The target is a bacterial GATA-type domain-containing protein: MCWGIECNNGWYELLSSVCWRIFQHEKNIADRVRIRNENNKENDQSDLEYIPVKFDQIKEKFGGLRIYYSGGDDYVEGVVGMAEEYSYKVCEVCGNSGKPNKGGWITTLCNNCRNKDEKWIPPEFPG

The starting binder is a nanobody, numbered sequentially along its chain: QVQLQESGGGLVQAGGSLRLSCAASGTSDYIFYTGWYRQAPGKEREFVATIFAYDLTIYADSVKGRFTISRDNAKNTVYLQMNSLKPEDTAVYYCAVLTTPLASPDETKKYWGQGTQVTVSS

The two are predicted to dock like this:
């Protein structure tokens, strides 16, 4: 399923970074298990019990990015938590520096997006 | 070395549909990112849609609700389903891929296809 329709494209870089870090983390775990099996060596139990991340929902909630997932471990929790906390500094619409408004319906926007129609300008490639 | 084979372009009337395919070959590396970009005559190349790890997808605002990106991992192929096509969707559509080399997990490689023409008549 795509992004969950409840947030704008401005958080693209945060989500790309989250996916990249979790992918590398999970690849490292899988490689460790495979290599130790091939060499007839014992694995750490935590590696064997690891459940890969599955994203359930990604949305905006009270001005911040919220990522709901199953699986993972403390490493994944840290990656997700960092991204969710940092989202309060990132305009949801354009990806430039932003901040939450006070009172009413809370959104995290830059001044330009709060007062104008701004568009997210995607990078040529994530990076 | 990754080779990208794009297909599915053509001429279609406004309101019609096309499905583009981007088939990747020549690598055992996991493909982290596959994206579609387009370039109309006299304009700069612009982002259309991407699919990355965990099947997360992002769309340009101009195509949300009309275009759907998807992946078939068994065929190492990414699709762009384009519905409700408009004359302003006329462009050469490019597939782009990033990979992660197994020997250097922090290093990524970027590849572009040759492009496929989409023409939407009014």
């Amino acid at each position: 399923m795509c992004w969950g329709i409840e947030c704008n494209n401005g958080w693209y870089e945060l989500l790309s970074s989250v996916c990249w870090r979790i992918f590398q983390h999970e690849k490292n775990i899988a490689d460790r298990v495979r290599i130790r099996n091939e060499n007839n060596k014992e694995n750490d139990q935590s590696d064997l019990e690891y459940i890969p991340v599955k994203f359930d929902q990604i949305k905006e909630k009270f001005g911040g990015l919220r990522i709901y997932y199953s699986g993972g471990d403390d490493y994944v929790e840290g990656v997700v938590g960092m991204a969710e906390e940092y989202s309060y500094k990132v305009c949801e619409v354009c990806g430039n520096s932003g901040k939450p408004n006070k009172g009413g319906w809370i959104t995290t926007l830059c001044n330009n997006c709060r007062n104008k129609d701004e568009k997210w300008i995607p990078p040529e490639f994530p990076g | 070395q990754v080779q990208l084979q794009e297909s599915g372009g053509g001429l279609v009337q406004a309101g019609g549909s096309l499905r583009l395919s981007c088939a990747a070959s020549g690598t055992s590396d996991y493909i982290f990112y596959t994206g579609w970009y387009r370039q109309a005559p006299g304009k700069e190349r612009e982002f259309v849609a991407t699919i990355f790890a965990y099947d997360l997808t992002i769309y340009a605002d101009s195509v949300k609700g009309r275009f759907t990106i998807s992946r078939d991992n068994a065929k190492n192929t990414v699709y762009l389903q384009m519905n409700s096509l408009k004359p302003e969707d006329t462009a050469v559509y490019y597939c782009a891929v990033l990979t992660t080399p197994l020997a250097s997990p922090d290093e990524t490689k970027k590849y572009w296809g040759q492009g496929t023409q989409v023409t939407v008549s009014s």

None of these binders has been made or tested, so every structure and binding effect is a prediction.

With Y30A+F52D+L98Q, binding is predicted to be badly impaired, and no reliable pose emerges. In the parent, Tyr30 in CDR1 touches the target's Phe23, Phe52 in CDR2 lies against its Tyr12, Ser16 and Cys19, and Leu98 in CDR3 meets its Phe125 and Pro126. Shrinking or polarizing these side chains probably costs hydrophobic packing, though no single mutation can be blamed.

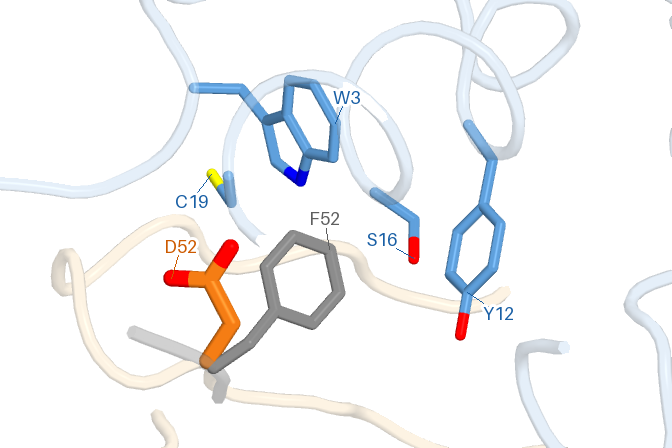
F52D laid onto the parent's pose near target Trp3, Tyr12, Ser16 and Cys19, with the old side chain gray, the new one orange and target residues blue. Throughout, dashed lines are the polar contacts of just the one model drawn; a bond that most other predictions lack is treated as absent in the text.

Modelling places F32D+Y54M+L56I far below the parent, without a dependable pose. The parent's Phe32 covers target Cys19, Trp20 and Phe23, a greasy patch that seems ill suited to aspartate. In CDR2, Tyr54 packs among target Cys19, Ile22, Phe23, Glu26 and Phe55, hydrogen-bonding to Glu26 and the Phe23 backbone, while Leu56 meets target Cys19, Phe55 and Ile58. Methionine lacks tyrosine's hydroxyl, but the three effects cannot be separated.

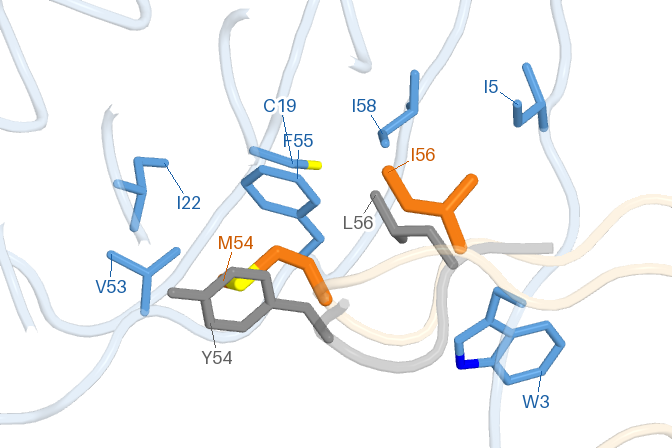
Y54M and L56I near target Cys19, Ile22, Phe55 and Ile58.

Compared with the parent, P105K shows a loss of predicted affinity. The backbone of Pro105 in CDR3 hydrogen-bonds to target Gln24, whereas lysine finds no lasting partner. The binder also loses contacts with target Tyr12 and Asn9. Proline's rigidity may help hold the loop in place.

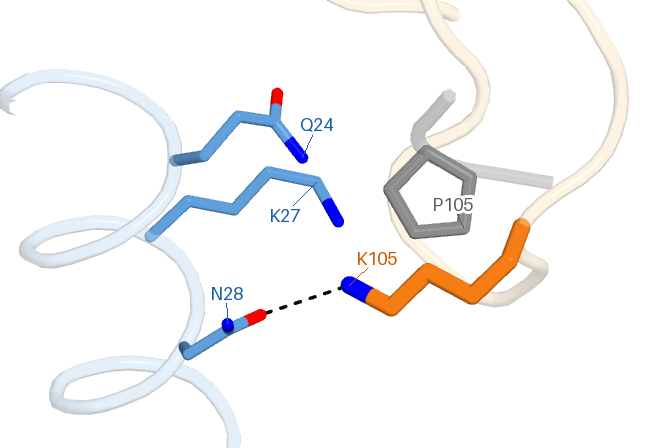
P105K beside target Gln24, Lys27 and Asn28.

If L102M is introduced, predicted binding stays about the same. Leu102 in CDR3 rests on target Lys27, while methionine, in a shifted pose, reaches target Tyr12, Glu13 and Pro126. Gains and losses elsewhere appear to cancel, and leucine stays.

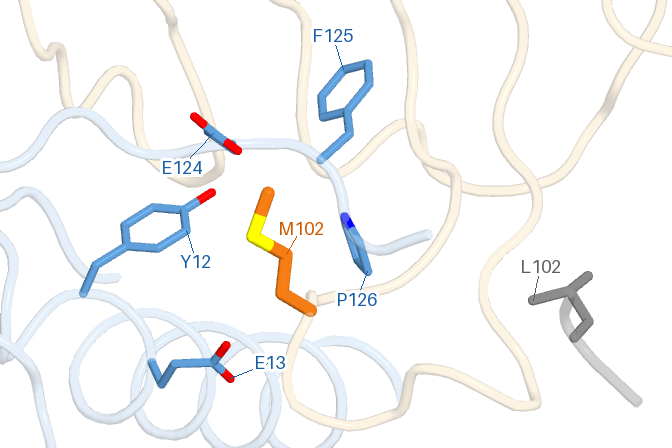
L102M near target Tyr12, Glu13 and Pro126, with the old binder laid onto the new pose.

Y59G comes out level with the parent in the calculations. This CDR2 residue hydrogen-bonds to target Asn9 through its backbone, which glycine does too, so the ring seems dispensable. New contacts elsewhere with target Trp3 bring no net benefit, and the mutation is not kept.

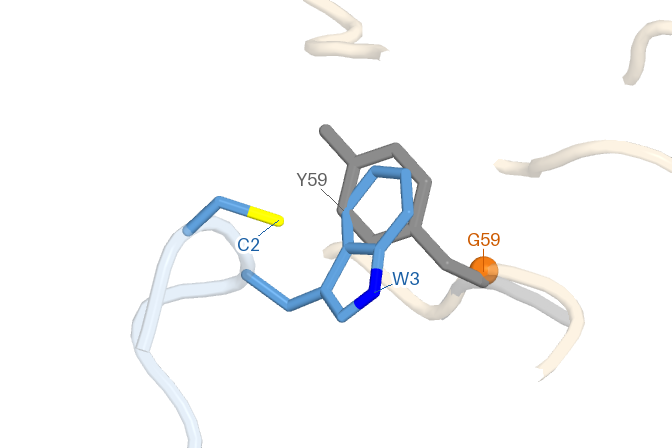
Y59G with target Cys2 and Trp3.

The binder carrying Y54W shows a large drop in predicted affinity, and no convincing pose is found. This isolates Tyr54: even another aromatic residue fails to replace it. Tryptophan is bulkier and has no hydroxyl, so it probably cannot reproduce both the fit and the hydrogen bonds at target Phe23 and Glu26.

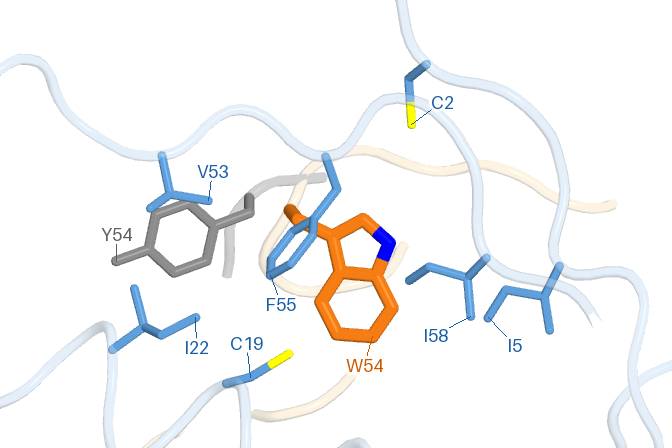
Y54W among target Cys19, Ile22, Val53, Phe55 and Ile58.

With L56V+T57L+I58L, the forecast is severe impairment, with no trustworthy pose. Leu56 sits in its hydrophobic patch, Thr57 only grazes target Cys2 and Trp3, and the binder's Ile58 contacts target Tyr12 and Trp120. All the replacements are nonpolar, which suggests that shape matters along this stretch of CDR2, though the culprit is unknown.

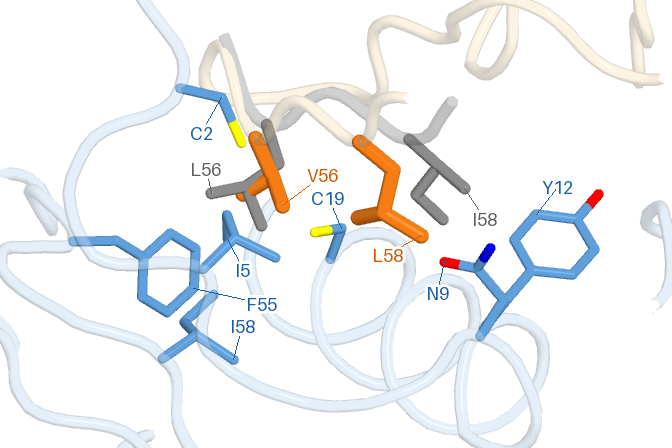
L56V and I58L near target Ile5, Tyr12, Cys19 and Phe55.

The model ranks T100V above the parent. Thr100 in CDR3 lies against target Trp20 and Phe23. Valine keeps both contacts and adds target Lys27, which also gains a hydrogen bond to the backbone of the binder's Pro101. Swapping a hydroxyl for a methyl plausibly suits these aromatic neighbors, despite two contacts lost elsewhere. T100V joins the parent.

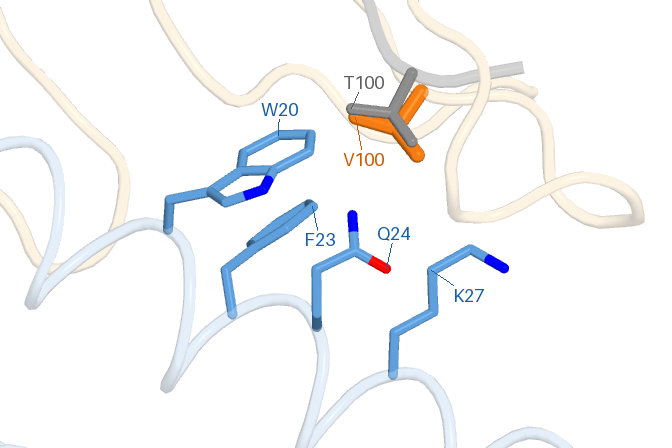
T100V beside target Trp20, Phe23, Gln24 and Lys27.

Relative to this new parent, F32Y shows essentially no change in expected affinity. Tyrosine preserves the CDR1 ring's packing against target Cys19, Trp20 and Phe23 and adds a hydrogen bond to the Trp20 backbone. That bond may only repay the cost of stripping water from the hydroxyl. Phe32 stays.

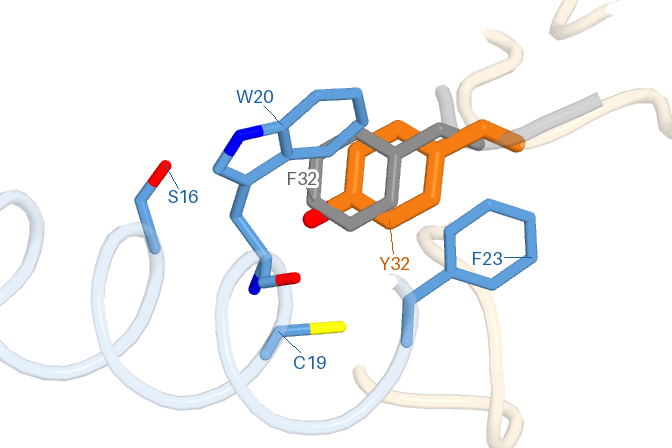
F32Y against target Ser16, Cys19, Trp20 and Phe23.

Introducing I58F improves predicted binding. In the current parent, the binder's Ile58 touches target Ile5 and Tyr12, and phenylalanine extends that reach to Leu15. The larger ring probably fills this hydrophobic surface more fully, even though the Pro101 hydrogen bond to target Lys27 disappears. I58F is carried forward alongside T100V.

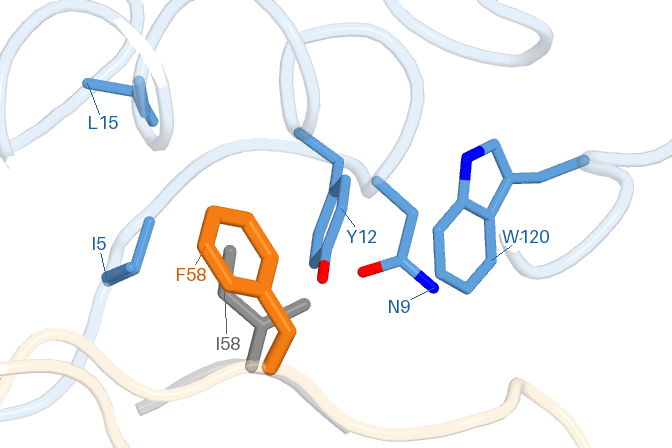
I58F near target Ile5, Tyr12, Leu15 and Trp120.

The calculations put L56Q well below the parent. Leu56 now packs against target Ile5, Leu15 and Cys19. With glutamine, the binder adopts a different pose, in which the new residue meets target Phe55 and Asp56 and hydrogen-bonds to the backbone of Asp56 and Gln57. A polar amide seems a poor match for the original greasy site.

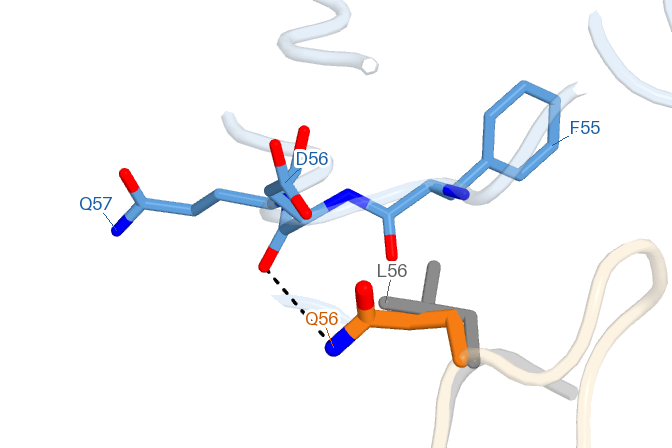
L56Q with target Phe55, Asp56 and Gln57, the old binder laid onto the new pose.

Against the parent, F32Y+F52V+L56F shows about the same computed affinity. Tyr32 again bonds to the backbone of target Trp20. Val52 keeps only target Cys19, giving up Tyr12 and Ser16, while Phe56 adds target Trp3, Phe55 and Ile58 to leucine's contacts. The bigger residue may compensate for the smaller one, but none of the three is adopted.

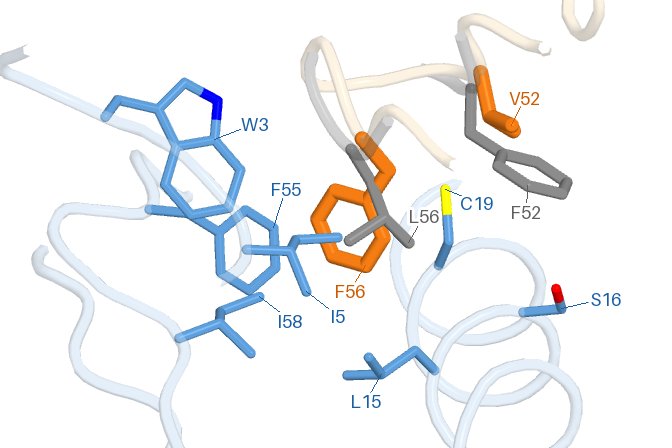
L56F and F52V near target Trp3, Leu15, Ser16, Cys19 and Phe55.

If Y54I+D55V+D106Y is introduced, binding is expected to suffer heavily, and no credible pose results. Asp55 in CDR2 merely brushes target Trp3, and Asp106 in CDR3 has no consistent partner. Losing Tyr54's ring and its bond to target Glu26 is a likely cause, although the other mutations could contribute.

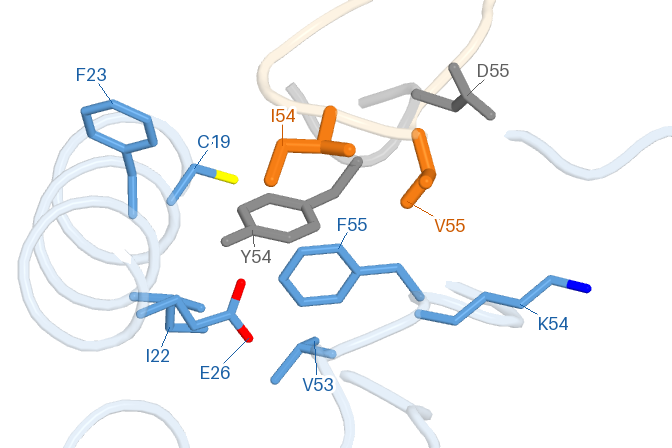
Y54I and D55V near target Ile22, Phe23, Glu26 and Phe55.

Modelling leaves Y33T level with the parent. Tyr33 in CDR1 contacts target Phe125, while the smaller threonine touches Pro126 and Gly127 at the end of the target's tail. Framework Tyr37 now packs against target Pro123 and Glu124 and hydrogen-bonds to the Pro123 backbone, but Tyr54 loses target Cys19. The trade looks even, and the parent is unchanged.

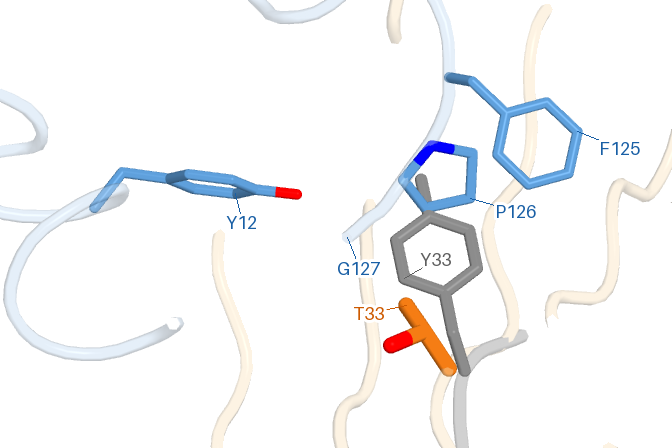
Y33T with target Tyr12, Phe125, Pro126 and Gly127.

The binder with A53E+Y54R+Y111E shows a steep loss of predicted affinity. The pose shifts, and CDR2 position 53 leaves target Phe23 for Cys19 and Phe55. Arg54 replaces tyrosine's whole network with a hydrogen bond to the backbone of target Val53, and Glu111 in CDR3 loses tyrosine's faint touch on target Phe125. Charges at 53 and 54 probably suit this largely nonpolar surface poorly.

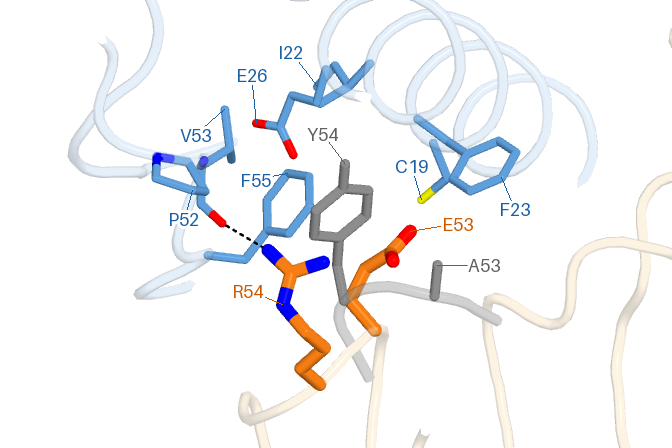
Y54R and A53E near target Cys19, Phe23, Glu26, Val53 and Phe55.

With D55G, predicted binding is sharply impaired. Aspartate only skims target Trp3, and glycine only skims target Phe55. Nearby, Tyr54 and Leu56 pick up contacts, although Leu56 loses target Leu15. These small changes do not explain so large a drop.

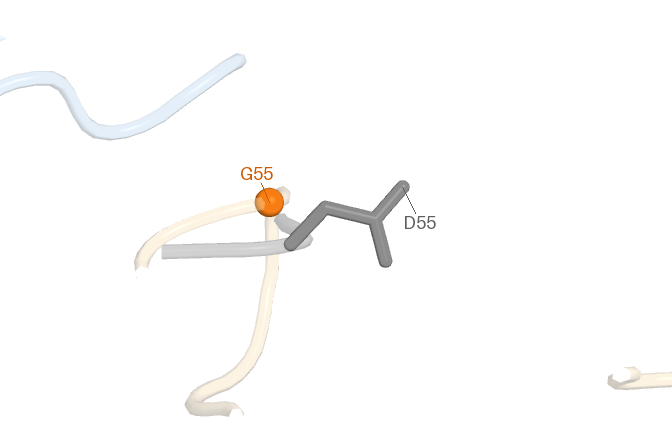
D55G with the old binder laid onto the new pose and no target residue close enough to draw.

The model places Y33T+A53Y+D55G above the parent, and all three mutations are kept. Thr33 again moves to target Pro126 and Gly127, with Tyr37 engaging Pro123 and Glu124. Tyr53 offers target Phe23 a ring in place of alanine's methyl, and Gly55 just brushes target Trp3. Since Y33T alone is neutral and D55G alone is very harmful, context evidently matters. A53Y is never tried alone, so the credit belongs to the combination.

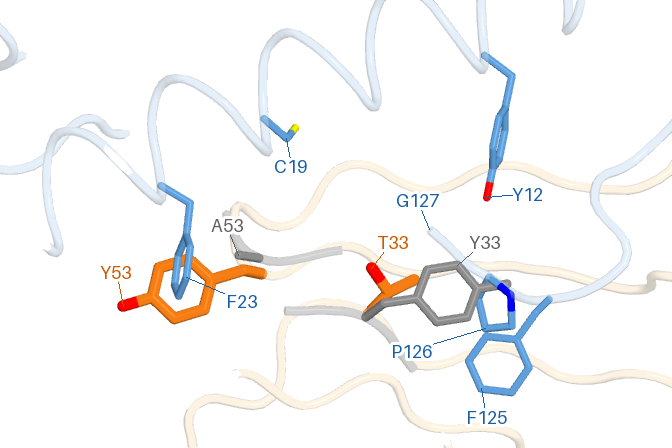
Y33T and A53Y near target Phe23, Phe125, Pro126 and Gly127.

That candidate is the best overall, carrying Y33T+A53Y+D55G+I58F+T100V. It has a confidently modelled interface and is predicted to bind far better than the starting nanobody.

Its sequence is: QVQLQESGGGLVQAGGSLRLSCAASGTSDYIFTTGWYRQAPGKEREFVATIFYYGLTFYADSVKGRFTISRDNAKNTVYLQMNSLKPEDTAVYYCAVLTVPLASPDETKKYWGQGTQVTVSS

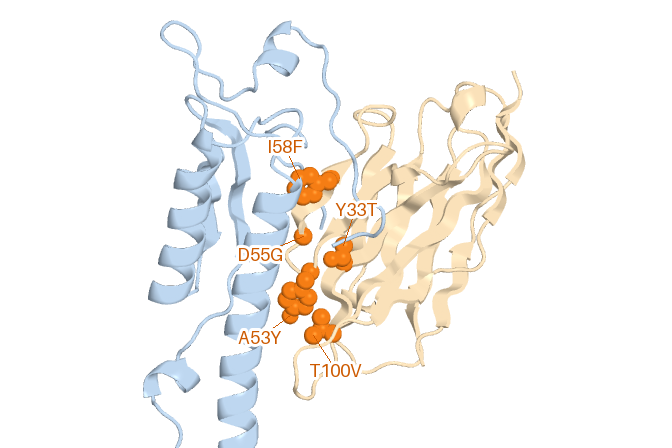
The final complex, with the target pale blue, the binder pale orange and the side chains that differ from the start as orange spheres.

For this target, the predictions favor well-fitted hydrophobic side chains over the helical surface around its Cys19, Trp20 and Phe23. That means an aromatic ring at binder position 32, valine rather than threonine at 100, and above all tyrosine at 54, where the ring packs and the residue also hydrogen-bonds to target Glu26. Every candidate that replaces Tyr54 fares far worse.

Toward the target's Ile5, Tyr12 and Leu15, they favor phenylalanine at binder position 58 and a sizable nonpolar residue at 56. Leucine serves there, and phenylalanine is tolerated in a candidate that also shrinks Phe52. The target's tail, from Trp120 to Gly127, rests against binder Thr33, Tyr37, Phe47, Leu98 and Trp112, while position 59 seems to need only its backbone.

The predictions argue against charged or amide side chains in the hydrophobic patches, against trading Pro105 for lysine, and against using Gly55 without its companions Thr33 and Tyr53.